The target is a DUF2835 domain-containing protein from a Gammaproteobacteria bacterium.

Target sequence: MANKTYIFALDIDAEAYRRLYAGQVKDVLARATNGQNVRFPASALRCFVSHDGVQGVFEIEVSDDNRLLELRRKNHL

Starting binder, a nanobody (numbered sequentially along the chain): EVQLVESGGGVVQPGGSLRLSCAASGSIFSRSHLAWYRQAPGKQRELVALITTRGSILSADSVKGRFTISRVNAKDTVYLQMNSLRPEDTALYYCYMELADYISPNDYWGQGTLVTVSS

The two are predicted to dock like this:
């Protein structure tokens, strides 16, 4: 079984992140560079939150059955 | 209605340079991530470069050091400076804009501008 990775950009200001984290849905819906939508819990971004919110380019790795394995910042390529 | 209009494509010799421009209509450019994609005949569309709302850049390995994406929010315009062009860069280049809204997807595509690199 092969893990899947998706790359996407975020610019979520701190107020918007708080609303996503506290909201009924609590999910982020991001558009990956390959055109697919990726939905994941806002809590997965917790370690990336700063006074500016969450911003930059990220890579998410999921299992073949779409379990979140890792979310990491992709700052340089 | 949001529209993206590319320009700057053309025919150029190997080693030459081109600058692509993409002008956006509508009021969402500054809140959007911008990118250039390309599609060569018989190939899938691929990301060339992306620039975020705040200026972070991701580029394909095949174009690093040769292509530079930039944006000027005051002009609602994103650019792709293409240097050291090679025949394999021949493709239809598309402007792409994605509103930074993480509740529902909002993306927009231009019609493309053709870049031909031939001797």
């Amino acid at each position: 079984m092969a893990n899947k990775t998706y790359i996407f950009a975020l610019d979520i200001d701190a107020e918007a992140y708080r609303r996503l984290y506290a909201g009924q849905v609590k999910d982020v819906l991001a558009r990956a560079t390959n055109g697919q939508n990726v939905r994941f819990p806002a809590s997965a971004l917790r370690c990336f939150v700063s006074h500016d919110g969450v911003q930059g380019v990220f890579e998410i790795e999921v299992s073949d059955d779409n379990r979140l394995l890792e979310l990491r910042r992709k700052n340089h390529l | 209605e949001v529209q993206l209009v590319e320009s700057g494509g053309g025919v150029v010799q190997p080693g030459g340079s081109l600058r692509l421009s993409c002008a956006a209509s509508g009021s969402i450019f500054s809140r959007s991530h911008l990118a250039w994609y390309r599609q060569a005949p018989g190939k899938q569309r691929e990301l060339v470069a992306l620039i975020t709302t705040r200026g972070s850049i991701l580029s394909a390995d095949s174009v690093k050091g040769r292509f530079t994406i930039s944006r000027v929010n005051a002009k609602d315009t994103v650019y792709l400076q293409m240097n050291s062009l090679r025949p394999e860069d021949t493709a239809l280049y598309y402007c792409y804009m994605e509103l930074a809204d993480y509740i529902s997807p909002n993306d927009y595509w231009g019609q493309g501008t053709l870049v031909t690199v031939s001797s």

All structures and binding outcomes below are model predictions, and none has been tested experimentally.

## Round 1: positions 57, 58 and 101

The substitutions were I to T at position 57, L to F at position 58 and D to T at position 101. Binding after this trio was predicted to be stronger than that of the starting design. In CDR2, L58 had only brushed the target's I7, V57, K74 and L77, whereas F58 lay firmly against I7, V57 and K74. Residue 57 stayed at the edge, near the target's N75, and CDR3 residue 101 still just grazed L29. The larger aromatic ring probably suited the apolar patch, but the three changes were not separated. All three carried forward.

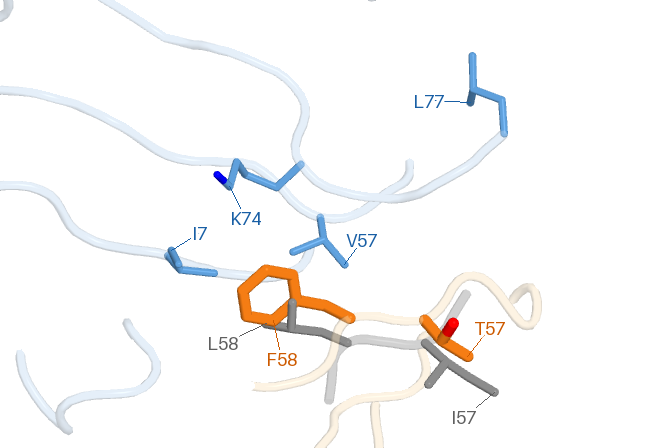
L58F and I57T in close-up, with the old side chains gray, the new ones orange and the target's I7, V57, K74 and L77 blue. The close-ups each come from a single predicted structure, whose polar contacts are dashed; the description keeps to bonds found in a majority of the models.

## Round 2: positions 57 and 58

The substitutions were T to Y at position 57 and F to M at position 58, both in CDR2. Binding of the target by this binder was predicted to remain comparable to that of the running best. Y57 made only light contact with the target's H76 and L77. M58 kept I7 and V57 but gave up K74, and the binder's unchanged S56 lost its contacts with N75. Methionine is also apolar, which may be why it could stand in for phenylalanine here. Neither substitution was kept.

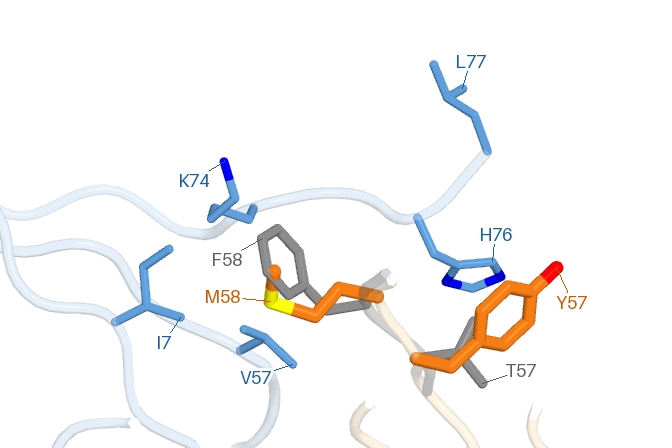
F58M and T57Y beside the target's I7, V57, K74, H76 and L77.

## Round 3: positions 57 and 101

The substitutions were T to F at position 57 in CDR2 and T to V at position 101 in CDR3. Binding of this variant was expected to decrease relative to the running best. F57 gained contact with the target's H76, including a hydrogen bond between the two backbones, while V101 touched L29 as lightly as T101 had. On paper the interface grew, so the contacts do not explain the loss. The running best stayed as it was.

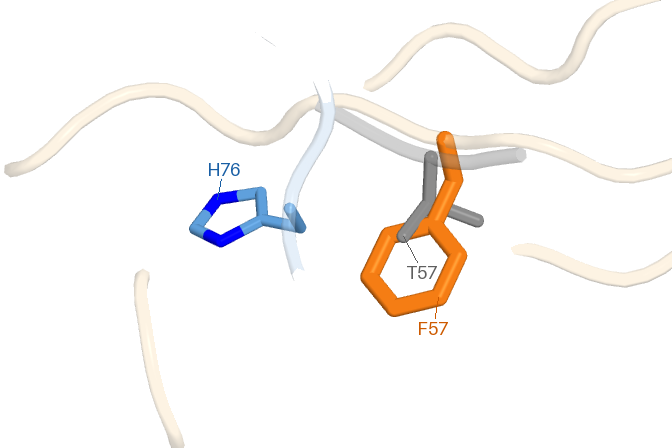
T57F beside the target's H76.

## Round 4: positions 50, 58 and 105

The substitutions were L to R at position 50, F to M at position 58 and P to I at position 105. The variant was predicted to bind far less strongly than the running best. Before the change, L50 in CDR2 rested on the target's A9, F58 covered I7, V57 and K74, and P105 in CDR3 sat against L29 and R31. The model gave no reliable placement for the variant, so its new contacts cannot be read. A charged arginine in place of an apolar leucine beside A9 is a plausible problem, though the bundle hides which change mattered. None was kept.

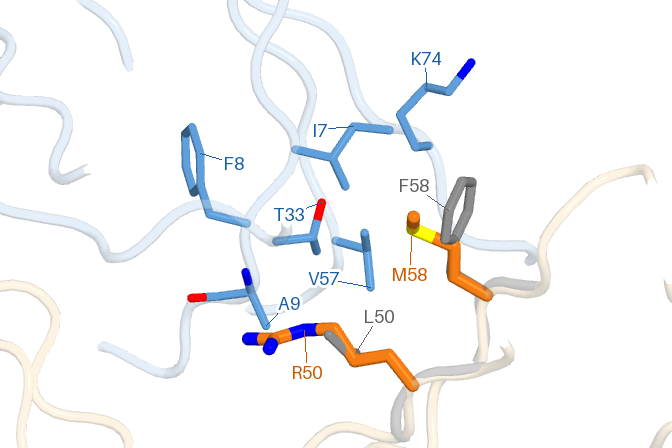
F58M and L50R, with the variant laid onto the earlier design's pose, near the target's I7, F8, A9, T33, V57 and K74.

## Round 5: positions 96 and 105

The substitutions were Y to P at position 96 and P to M at position 105, both in CDR3. Introducing them into the binder was predicted to lower its affinity for the target by a large margin. Y96 had only skimmed the target's R31, while P105 had lain against L29 and R31. Again no dependable arrangement of the complex emerged. Proline restricts the backbone, so P96 may have disturbed the loop, but the contacts cannot confirm that. Both substitutions were dropped.

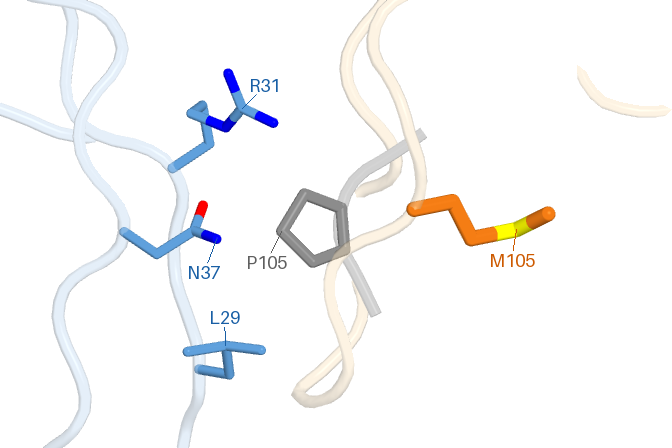
P105M near the target's L29, R31 and N37.

## Round 6: positions 102 and 104

The substitutions were Y to T at position 102 and S to A at position 104, both in CDR3. Carrying them, the binder was predicted to be badly impaired in binding relative to the running best. Y102 had reached the target's I12, A16 and L20, with a backbone-to-backbone hydrogen bond to L29. T102 kept that bond and I12, picked up V28, and lost A16 and L20. Residue 104 grazed L29 either way. Threonine is probably too small to fill the space the tyrosine ring had occupied. The running best was unchanged.

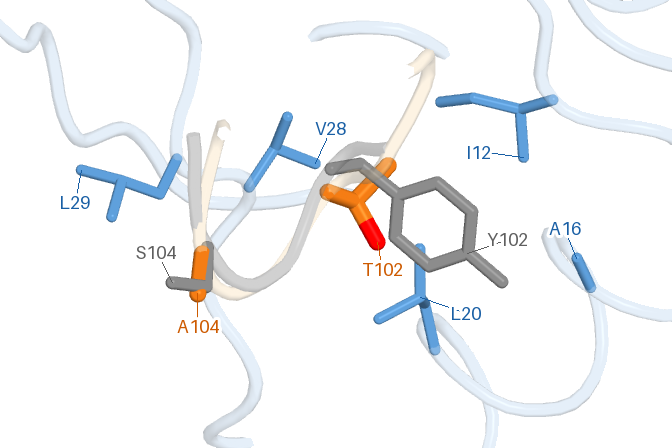
Y102T and S104A near the target's I12, A16, L20, V28 and L29.

## Round 7: positions 103 and 105

The substitutions were I to Q at position 103 and P to V at position 105, both in CDR3. Binding after this pair was predicted to be stronger. I103 had only grazed the target's L29; Q103 made similarly light contact with L20, V25 and L29. V105 held the same ground as P105, against L29 and R31. With such small differences, the contacts offer no clear reason, and the pair was not split. Both substitutions joined the running best.

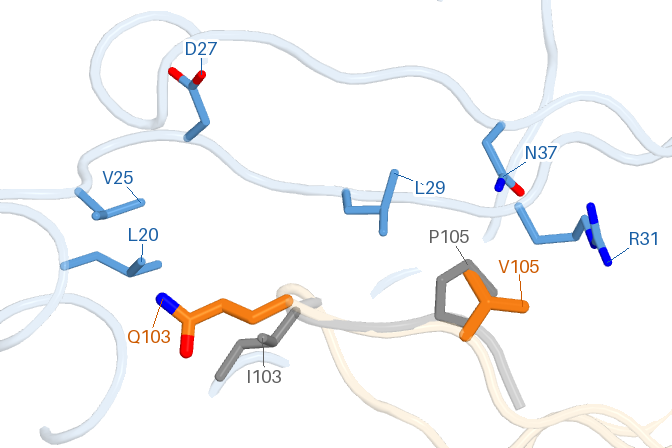
P105V and I103Q near the target's L20, V25, D27, L29, R31 and N37.

## Round 8: positions 52 and 54

The substitutions were T to Q at position 52 and R to N at position 54, both in CDR2. Binding of the target by this binder was predicted to deteriorate severely. T52 had made light contact with the target's A9, G56 and V57. R54 had done much more, forming a salt bridge with D11, a hydrogen bond to Q55 and close contact with both. The model could not place the variant with confidence. Asparagine is neutral and cannot replace arginine's charge pairing with D11, which probably contributed. Neither change was kept.

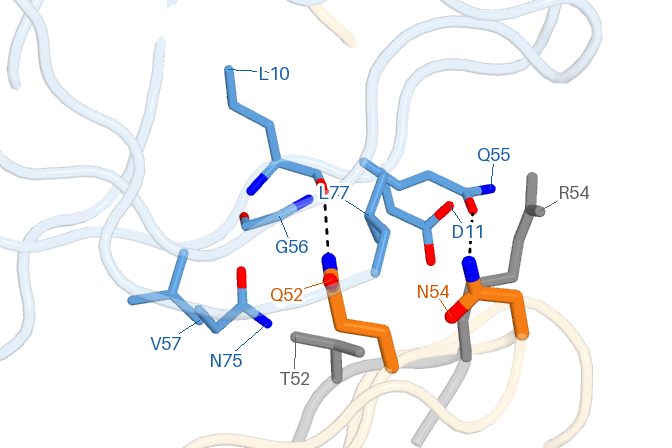
T52Q and R54N near the target's L10, D11, Q55, G56, V57, N75 and L77.

## Round 9: positions 56, 58 and 98

The substitutions were S to T at position 56, F to Y at position 58 and E to D at position 98. Binding of this variant was expected to decrease relative to the running best. In CDR2, S56 had rested on the target's N75, while T56 only touched V57. Y58 covered the same I7, V57 and K74 as F58, and in CDR3 D98 stayed as loosely placed near R31 as E98 had been. Tyrosine's added polar group may sit less well on the apolar patch, but the lost N75 contact is an equally fair suspect. The running best stood.

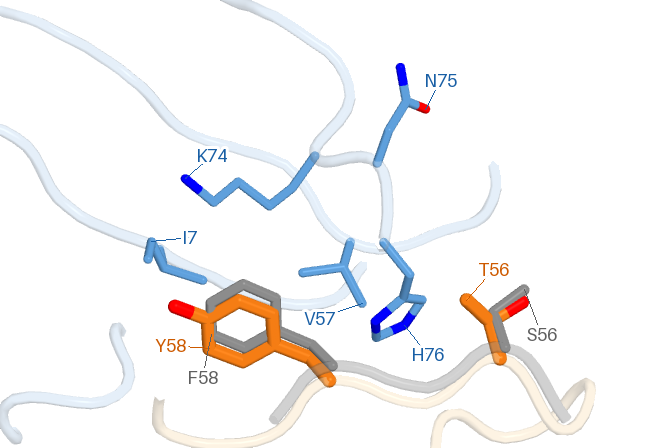
F58Y and S56T near the target's I7, V57, K74, N75 and H76.

## Round 10: positions 54 and 102

The substitutions were R to P at position 54 in CDR2 and Y to W at position 102 in CDR3. The variant was predicted to bind far less strongly than the running best. R54's salt bridge with the target's D11 and its hydrogen bond to Q55 disappeared, leaving P54 only glancing contact with those residues. W102 retained I12, A16, L20 and the backbone bond to L29, and added V25. Since position 102 lost no contacts, the missing charge at position 54 is the likelier cause, though the two were not tested apart. Both were discarded.

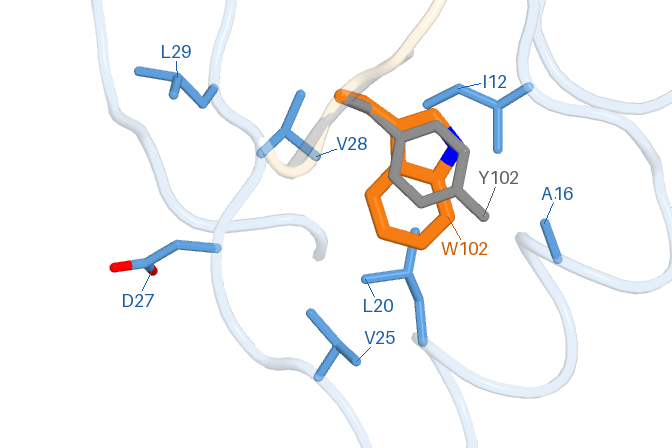
Y102W near the target's I12, A16, L20, V25, D27, V28 and L29.

## Round 11: positions 52 and 105

The substitutions were T to F at position 52 in CDR2 and V to N at position 105 in CDR3. Introducing them was predicted to lower the binder's affinity for the target. F52 pressed against the target's D11, Q55 and G56, where T52 had made only light contact. Around it, the binder's R54 lost its packing against D11, and Y37 lost its hydrogen bond to the backbone of T33. N105 kept only loose contact with L29, R31 and N37. Polar asparagine probably suits the spot beside L29 less well than valine. The running best was retained.

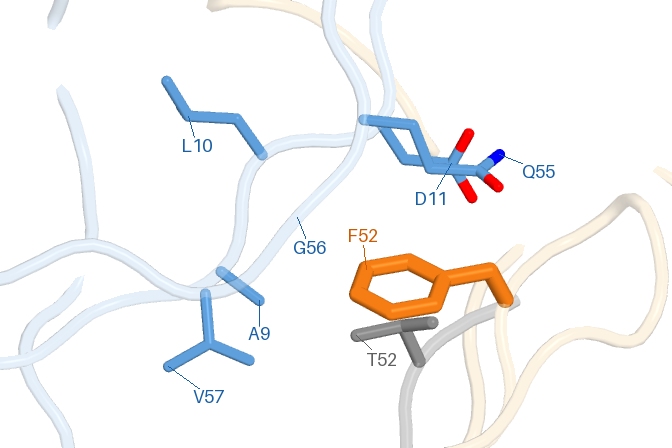
T52F near the target's A9, L10, D11, Q55, G56 and V57.

## Round 12: positions 57 and 98

The substitutions were T to I at position 57 in CDR2 and E to L at position 98 in CDR3. Carrying them, the binder was predicted to be improved in binding relative to the running best. T57 had grazed the target's N75, and I57 had no steady contact at all. L98, by contrast, settled against R31, which E98 had only brushed. That closer packing may account for the gain, although the pair was never separated. Both were carried forward, returning position 57 to its original isoleucine.

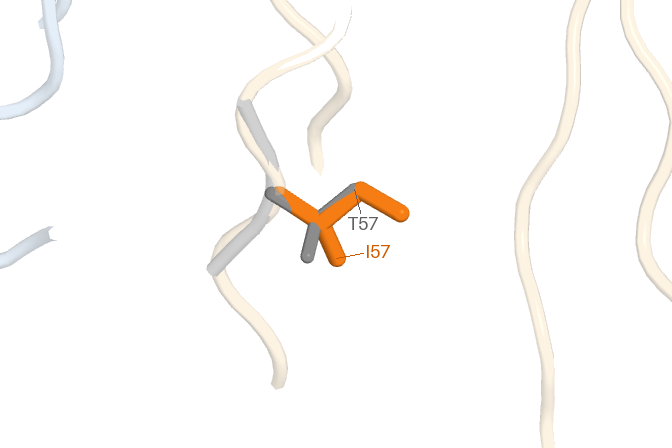
T57I, with no target residue close enough to be drawn.

## Round 13: positions 54 and 96

The substitutions were R to H at position 54 in CDR2 and Y to R at position 96 in CDR3. Binding after this pair was predicted to be much weaker. H54 kept a hydrogen bond to the target's D11 and contact with Q55, but the salt bridge with D11 was gone. R96 put a positive charge close to the target's own R31, where Y96 had made slight contact. Repulsion between those like charges probably added to the loss at position 54. Neither substitution was kept.

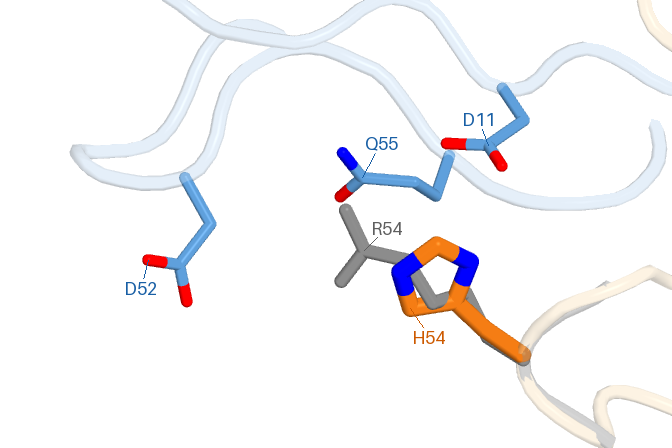
R54H near the target's D11, D52 and Q55.

## Round 14: positions 98 and 104

The substitutions were L to Y at position 98 and S to G at position 104, both in CDR3. Binding of the target by this binder was predicted to deteriorate sharply. Y98 still lay against the target's R31 and added a hydrogen bond to its backbone. G104 touched L29 as slightly as S104 had. Nearby, the binder's Y102 shifted, gaining D11 and losing L20. Glycine may have loosened the loop, but the contacts do not settle the matter. The running best remained in place.

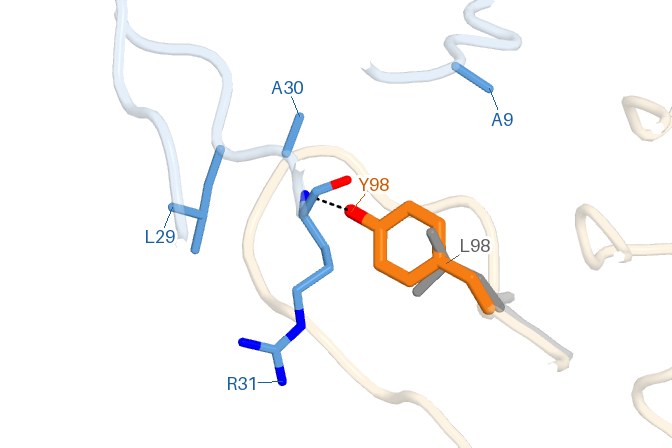
L98Y near the target's A9, L29, A30 and R31.

## Round 15: positions 53, 54 and 96

The substitutions were T to H at position 53, R to Y at position 54 and Y to P at position 96. Binding of this variant was expected to fall far below that of the running best. In CDR2, T53 had hydrogen-bonded to the target's D11 and R54 had formed a salt bridge with it; in CDR3, Y96 had lightly touched R31. No trustworthy pose was obtained for the variant. Tyrosine lacks the positive charge that paired with D11, a likely part of the loss. All three were dropped.

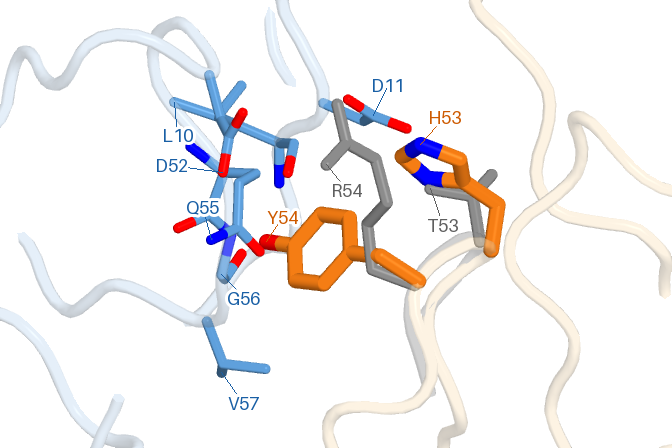
R54Y and T53H, with the variant laid onto the earlier design's pose, near the target's L10, D11, D52, Q55, G56 and V57.

## Round 16: positions 50, 102 and 107

The substitutions were L to P at position 50, Y to T at position 102 and D to L at position 107. The variant was predicted to bind far less strongly than the running best. L50 had rested on the target's A9, Y102 had covered I12, A16 and L20, and D107 in CDR3 had held a salt bridge with R31. The modelled complex was too uncertain to show what replaced them. Leucine has no charge to pair with R31, one plausible cause among three. None was kept.

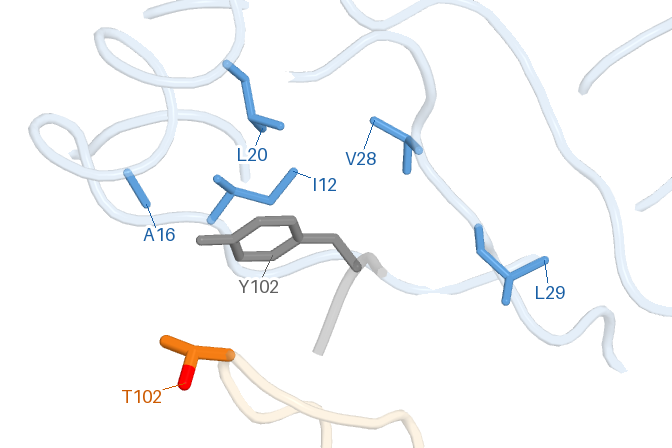
Y102T, with the variant laid onto the earlier design's pose, near the target's I12, A16, L20, V28 and L29.

## Round 17: positions 56 and 58

The substitutions were S to N at position 56 and F to W at position 58, both in CDR2. Introducing them was predicted to lower the binder's affinity for the target. N56 still touched the target's N75 but lost the hydrogen bond S56 had made. W58 covered the same I7 and V57 as F58, while the binder's Y37 no longer lay against T33. The lost hydrogen bond may have contributed, and tryptophan's extra bulk brought no new contact. The running best did not change.

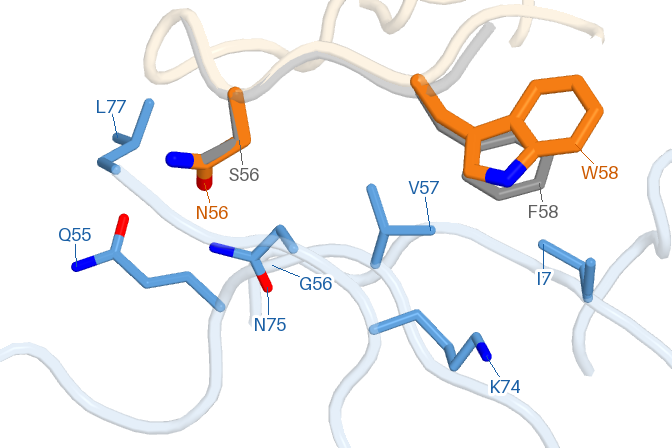
F58W and S56N near the target's I7, Q55, G56, V57, K74, N75 and L77.

## Round 18: positions 103 and 105

The substitutions were Q to I at position 103 and V to P at position 105, both in CDR3, restoring the starting residues. Carrying them, the binder was predicted to be impaired in binding relative to the running best. I103 touched only the target's L29, where Q103 had also skimmed L20, V25 and D27. P105 kept V105's contacts with L29 and R31. This agrees with round 7 in favoring Q103 and V105 together, without showing which matters more. Neither reversal was kept.

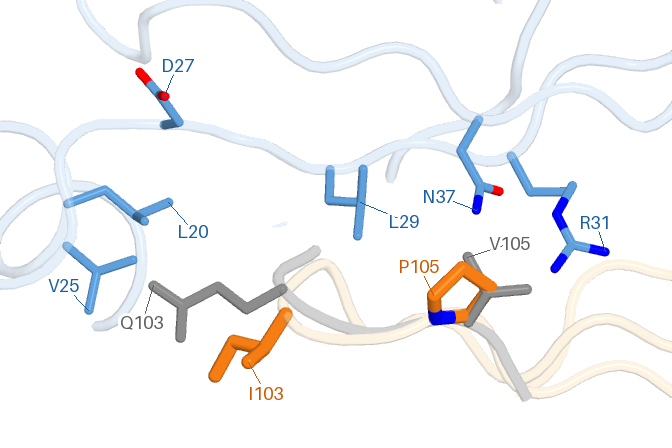
V105P and Q103I near the target's L20, V25, D27, L29, R31 and N37.

## The overall best

The round 12 design remained the best, and it was predicted to bind far more strongly than the starting design.

Final binder: EVQLVESGGGVVQPGGSLRLSCAASGSIFSRSHLAWYRQAPGKQRELVALITTRGSIFSADSVKGRFTISRVNAKDTVYLQMNSLRPEDTALYYCYMLLATYQSVNDYWGQGTLVTVSS

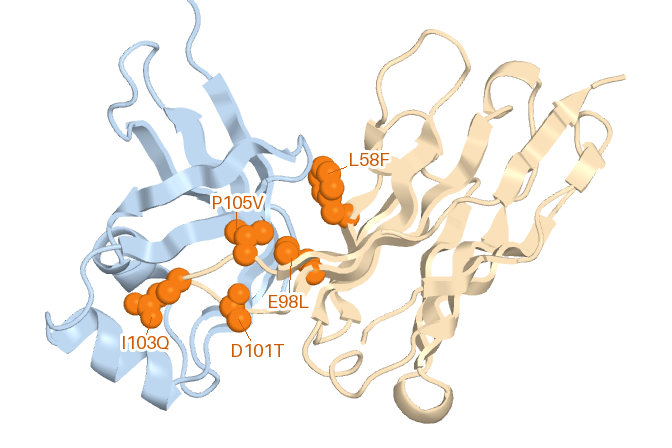
The whole final complex, with the target pale blue, the binder pale orange and the side chains that differ from the start shown as orange spheres.

## What this target wants from a binder

The predictions favor a positive charge at binder position 54, facing the target's D11. Asparagine, proline, histidine and tyrosine there all came with large losses, though always alongside other changes. T53 also contacts D11, and D107 pairs with the target's R31; each is worth keeping, but was replaced only within a failed bundle.

Position 102 calls for a large aromatic side chain over I12, A16 and L20, with tyrosine the safest choice. Threonine did badly twice, and tryptophan's one trial was clouded by the loss of R54. Position 58 suits an apolar side chain against I7 and V57: phenylalanine served best, methionine matched it in one pairing, and the tyrosine and tryptophan bundles fell short. An apolar L50 beside A9 is also favored over arginine or proline.

Near L29 and R31, V105 with Q103 was preferred to P105 with I103 in both directions. L98 came with a gain, but tyrosine there, paired with G104, did not. S56 beside N75 is best left alone, while position 57 tolerates several residues and offers little to build on.

The main things to avoid are losing the charge at position 54, adding positive charge near R31, and placing proline at position 96, which appeared in two failed bundles. Extra contacts alone are a poor guide: several variants gained them and were still predicted to bind less well.